# A helical minibinder against a DUF6894 family protein

The target is a DUF6894 family protein from Aureimonas sp. SK2, and the sequence used here may represent one domain of it.

Target sequence: MPRFFFHLFDGSEVVSDPEGMELAGLCEAKTEARADCRGFAVEELRSGRPFPIWSAVEICDGDGRVVHREWCRSLIPMTPIDHLRDPVAAEDAQRQAARGSRPGAGS

The binder is a 63-residue minibinder with two helices.

Starting binder sequence: SRLEELRRRLRELREEIAELEERRAELRRRGGSSEEFIEVERKLRRAEWHANKTIRRIERELQ

Backbone model:
Amino acid sequence: MPRFFFHLFDGSEVVSDPEGMELAGLCEAKTEARADCRGFAVEELRSGRPFPIWSAVEICDGDGRVVHREWCRSLIPMTPIDHLRDPVAAEDAQRQAARGSRPGAGS
Amino acid sequence: SRLEELRRRLRELREEIAELEERRAELRRRGGSSEEFIEVERKLRRAEWHANKTIRRIERELQ
């Protein structure tokens, strides 16, 4: 069973995990790293510090290769582009792009 | 055993945290510099990270 190591990048330094955990695969390792990110972020916020957008948990395999980075900012479920969209402007741009065709123009 | 090793590590980490908390309290009394506080807080954050990770490993071993 593969062993994975979970190192914290706290924004400036790496805090090593010398022991690791035996897990069935990378999917389970990602779940563990996400839980680690959540715990770290909660403690930062509880202590009055900003959300740790530059922090990550690095997943290393038994050969010491970084196979995944789980960024703490990934806990925030938003797409930046969506909150910048203006529905009126988007509709106007669509009409401009559809020169000579009007999908909603009744006969 | 693995569990005994994890519990020993947790005990050592809790001792380190207590030591760092005492150092922070001394810095507050003495009027330590911003650099000294930043360094103590950094070490506390790192030690608390390790302690929390060790606790989660102990919990998994008990399941």

The site spans helix, strand and loop. Target F6, L8, V15, F40 and V57 form a hydrophobic patch, bordered by acids: D10, E13, D17 and E19 in loops, and E32, D36, E43 and E44 on a helical face. The binder lays helix 2 across this surface.

All structures and binding outcomes here are computed, and none has been measured. Each candidate is made from the best design so far, called the parent, and is compared with it.

## The basic face of helix 2

With R46K in the binder, predicted binding stays about where it is. The arginine forms a salt bridge with target E13 and rests against V15, while lysine keeps only the V15 contact. That bridge appears dispensable, perhaps because binder R42 also pairs with target E13. The parent is unchanged.

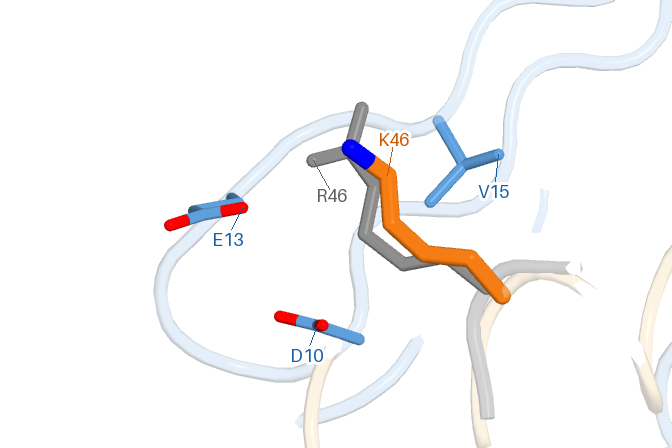
R46K beside target D10, E13 and V15, with the old side chain gray, the new one orange and target residues blue. The close-ups each come from a single predicted structure, whose polar contacts are dashed; only those that persist from model to model count as bonds in the text.

Introducing R42Y and R56K together is predicted to lower binding. In the parent, binder R42 pairs with target E13, and binder R56 bridges target E32 and D36 while lying against A35. Tyrosine removes a charge, and lysine is less able than arginine to span neighboring carboxylates. Either could matter, but the candidate cannot be placed reliably on the target, so its contacts are unknown. Neither edit is kept.

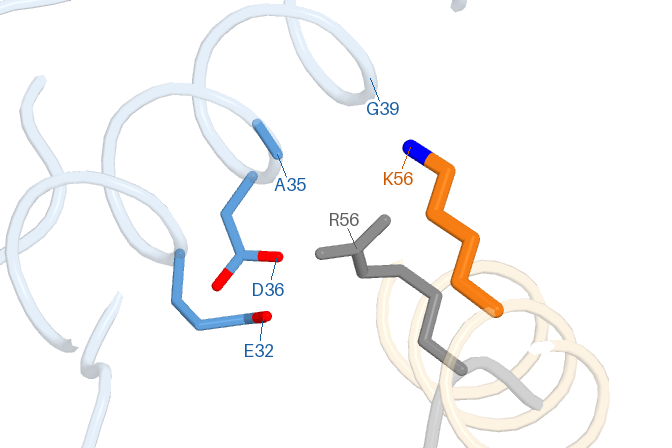
R56K with target E32, A35, D36 and G39.

If R45D and H50F were made, the modelled binding would probably be compromised. Binder R45 lies on target F40 and pairs with E44, despite the like charge of target R49 nearby, and binder H50 touches target V15. An aspartate at 45 would be short and might repel the target's acids. The new binding mode is uncertain, however, and the two edits cannot be separated. The parent stands.

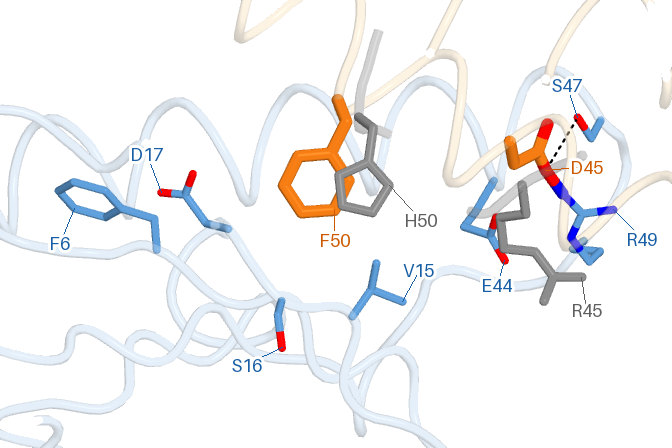
R45D and H50F among target F6, V15, S16, D17, E44 and R49.

R45H alone against the parent gives the predicted advantage to the parent. Again no dependable arrangement of the complex emerges. Histidine is shorter than arginine and mostly neutral, so position 45 plausibly needs reach, positive charge or both to work beside target F40 and E44. The arginine stays.

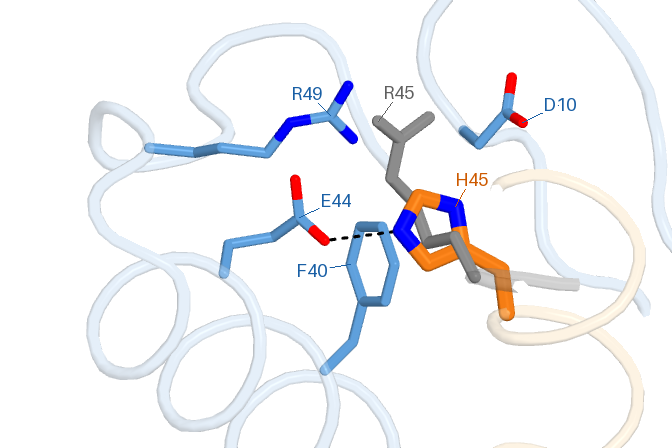
R45H near target D10, F40, E44 and R49.

Make R46Y and R57H, and computed binding holds roughly level. Binder Y46 stays on target V15 and trades the E13 salt bridge for a hydrogen bond to D10. Binder H57 keeps the arginine's contact with target M21 but loses its bridge to D17. Elsewhere, binder W49 and H50 leave target V15, and binder R45 meets target R49. The changes may offset one another, and the parent is retained.

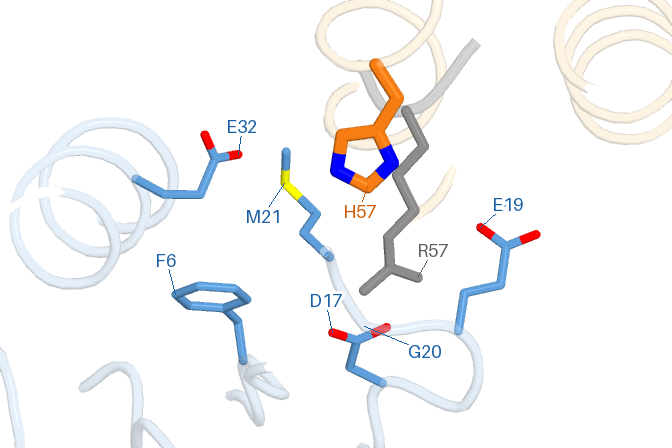
R57H with target F6, D17, E19, G20, M21 and E32.

## The hydrophobic patch and its acidic border

Introducing W49Y is predicted to raise binding. Tryptophan covers target L8, V15, D36, F40 and V57. Tyrosine gives up F40 and V57, keeps the others, and adds a hydrogen bond to the backbone of target F6. Binder R45 also loses its bridge to target E44. The likely lesson is that a ring with a well-placed hydroxyl suits this patch better than a larger ring with broader coverage. This candidate becomes the parent.

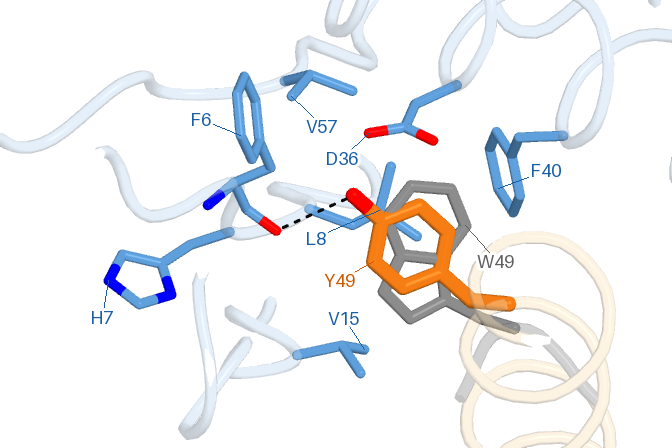
W49Y against target F6, H7, L8, V15, D36, F40 and V57.

If R42H were made, predicted binding would probably suffer. Histidine still touches target E13, but the salt bridge is gone. Contacts appear elsewhere, from binder R45 to target E44, Y49 to target D36 and H50 to the backbone of target S16, without making up the difference. The charge pair at position 42 therefore seems valuable, and the arginine remains.

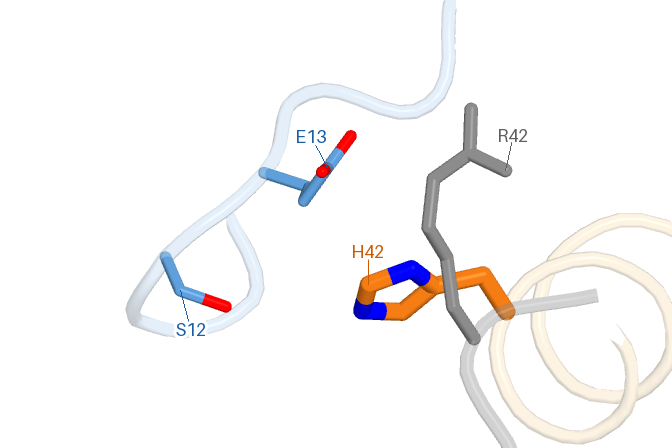
R42H beside target S12 and E13.

Between K53R with R56Q and the parent, the computed advantage lies with the parent. Binder R53 keeps lysine's bridge to target D36, exchanges E32 for D17, and reaches F6. Binder Q56 hydrogen-bonds to the backbone of target A35 but forfeits the bridges to E32 and D36, while binder R57 loses target D17. Removing the charge at 56 is a plausible cause, though it is not tested alone. Both edits are dropped.

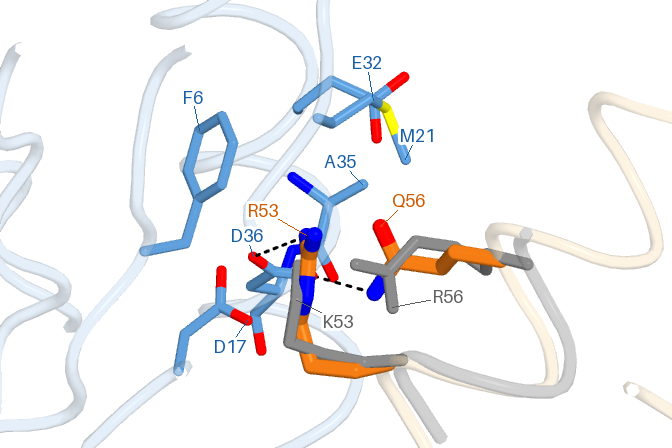
K53R and R56Q with target F6, D17, M21, E32, A35 and D36.

With R2H and Y49R, predicted binding goes down. On helix 1, position 2 loses its bridge to target E19, and the histidine only grazes target R49. The binder's new R49 leaves target L8 and V15, lying against F6 and D17 and pairing with E32 and D36. The binder shifts: its K53 takes over the hydrogen bond to the target F6 backbone, its R45 leaves target D10 and F40, and its E41 parts from target R49. New salt bridges apparently do not repay these losses, and the parent stays.

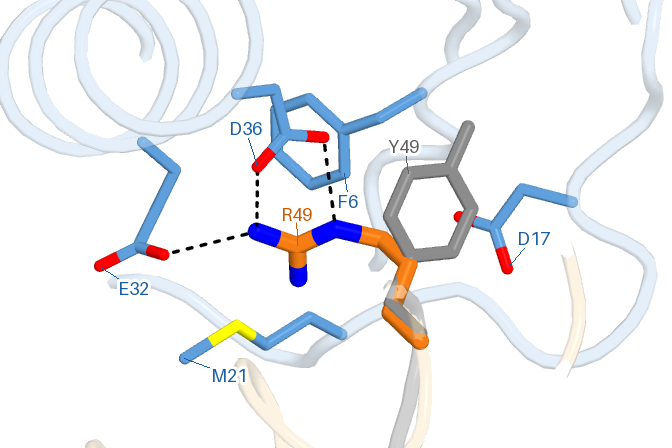
Y49R with target F6, D17, M21, E32 and D36, the old binder laid onto the new pose.

## The margins of the interface

Introducing I38A should leave binding essentially intact, according to the prediction. Neither isoleucine nor alanine makes a lasting contact with the target from this position on helix 2, so the lost bulk plausibly matters little. The edit is not carried forward.

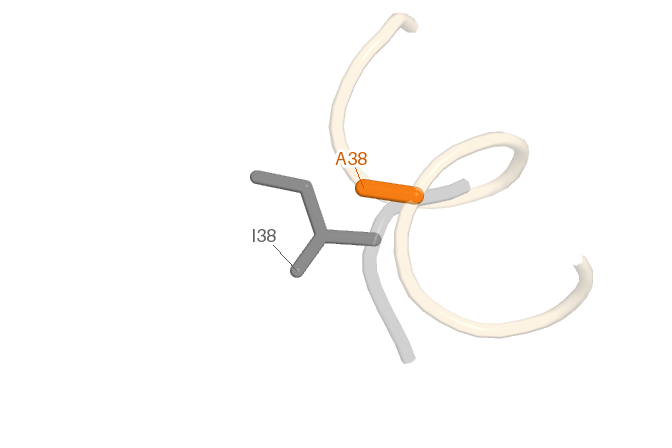
I38A, with no target residue close enough to be drawn.

If R46Q and N52D were made, modelled binding would probably weaken. Glutamine touches target V15 as arginine does, and aspartate, like asparagine, only brushes target G39. Binder H50 even gains a hydrogen bond to the backbone of target S16, so the contacts do not explain the result. Charge might, since both edits make the binder more negative against an acidic site. The parent is kept.

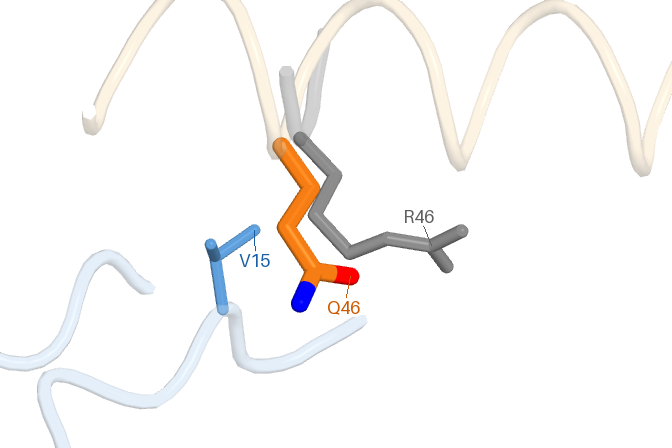
R46Q next to target V15.

E15R with E48N against the parent gives the predicted advantage to the candidate. Binder E48 sits against target E43, acid facing acid, and asparagine turns this into a hydrogen bond. Position 15, on helix 1, makes no persistent target contact before or after. Binder K53 also gains contact with target D17 and loses its bridge to E32. Relief of repulsion at 48 is the most direct reading, but R15 may help through overall charge. Both edits pass into the new parent.

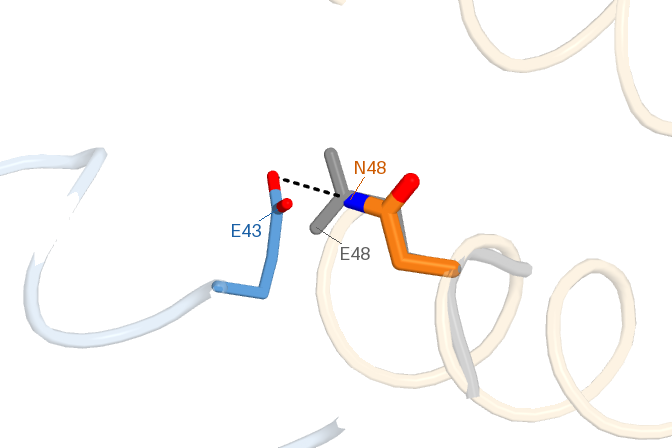
E48N facing target E43.

## The middle of helix 2

Make K53E, and predicted binding falls. Lysine lies against target D17 and D36 and forms a salt bridge with the latter. Glutamate holds no stable contact, and the binder adopts a different pose. A carboxylate between these aspartates is probably repelled, so the edit is set aside.

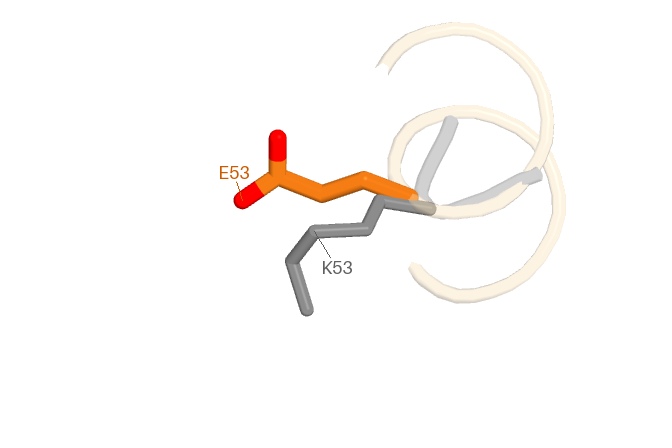
K53E, with the old binder laid onto the new pose and no target residue near enough to draw.

Introducing Y49K is predicted to lower binding sharply. Lysine pairs with target D10 and touches V15 and F40, but loses tyrosine's contacts with L8 and D36 and its hydrogen bond to the F6 backbone. Binder N52 reaches target E43, while the bridges from binder R2 to target E19 and binder E41 to target R49 disappear. As with arginine here, a flexible cation seems drawn to the bordering acids and replaces the ring poorly. Tyrosine stays.

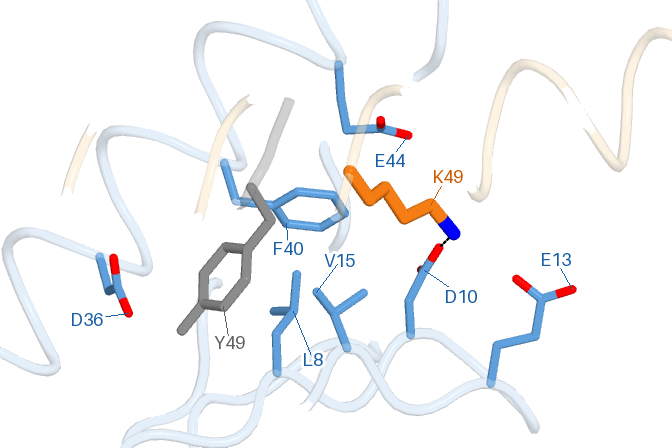
Y49K among target L8, D10, E13, V15, D36, F40 and E44.

If N52E were made, computed binding would probably be impaired. Asparagine only skims target G39, glutamate makes no consistent contact, and binder R45 loses touch with target E44. These small changes explain little. Added negative charge near target D36 is a reasonable inference, and it also fits the candidate carrying N52D. The parent is unchanged.

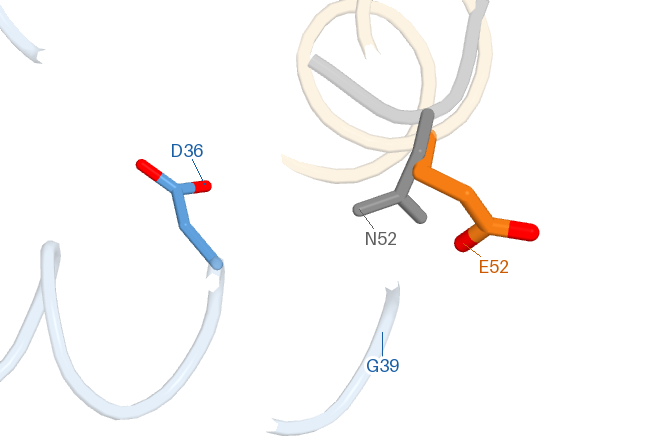
N52E near target D36 and G39.

Between N48H with K53L and the parent, the predicted advantage goes to the candidate. Histidine preserves both the packing and the hydrogen bond with target E43. Leucine stays against target D17 but gives up D36 and its salt bridge. Binder H50 gains a hydrogen bond to the target S16 backbone, binder R57 gains target G20 and loses its bridge to E19, and binder Y49 leaves target D36. Leucine's helix-forming tendency or histidine's larger surface could contribute, but neither is isolated. Position 53 evidently need not be positive in this setting, and the candidate becomes the parent.

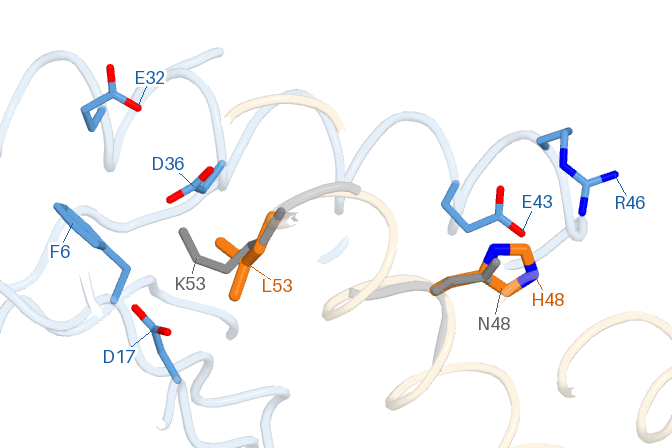
K53L and N48H with target F6, D17, E32, D36, E43 and R46.

With Y49W and N52G, predicted binding drops steeply. Tryptophan regains its broad coverage, including target F40 and V57, but lacks the hydrogen bond to the F6 backbone. Glycine loses asparagine's faint contacts with target D36 and G39, and binder R56 gains packing on target D36 but loses its bridge to E32. The earlier gap between tryptophan and tyrosine was smaller, so glycine may add to the loss by loosening the helix. Neither edit is kept.

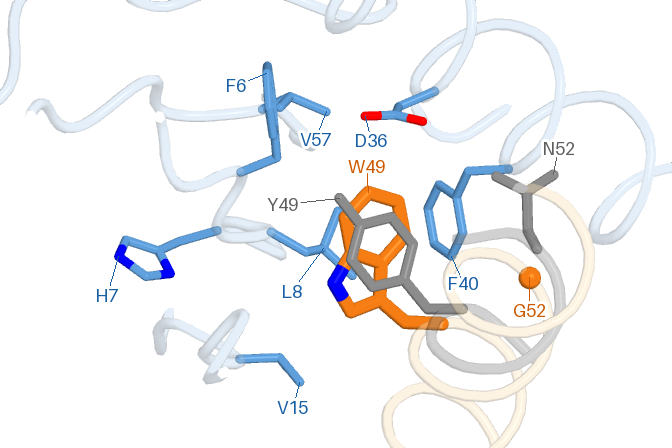
Y49W and N52G with target F6, H7, L8, V15, D36, F40 and V57.

## The assembled interface

The best design overall carries E15R, E48H, W49Y and K53L. It is predicted to bind far better than the starting design, and its interface is modelled with confidence.

Final binder sequence: SRLEELRRRLRELRREIAELEERRAELRRRGGSSEEFIEVERKLRRAHYHANLTIRRIERELQ

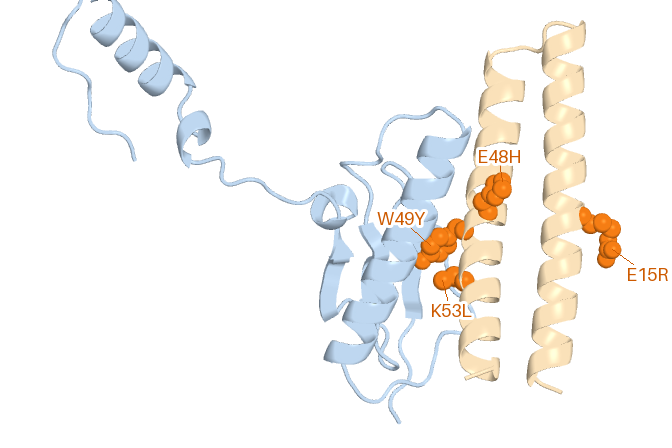
The whole final complex, with the target pale blue, the binder pale orange and the side chains that differ from the start as orange spheres.

The predictions favor a helix centered on tyrosine at binder position 49, packed against target L8 and V15 and hydrogen-bonded to the F6 backbone. Around it they favor arginines: at 42 for target E13, at 45 for target D10 and F40, and, on evidence from paired edits only, at 56 for target E32 and D36. Binder R57 and R60 lie against target M21 and pair with D17 and E32 respectively, while binder R2 and R9 meet target E19, though none of these is tested alone.

Opposite target E43, the favored designs have a neutral hydrogen-bonding residue at 48, either asparagine or histidine. Leucine can serve at 53, position 46 accepts lysine or tyrosine, and position 38 tolerates alanine. The predictions argue against acids at 52 and 53, probably an acid at 48, histidine in place of R42 or R45, a flexible cation at 49, and possibly glycine at 52. Positive charge appears to suit the border of this site, while its center favors an aromatic ring with a hydroxyl.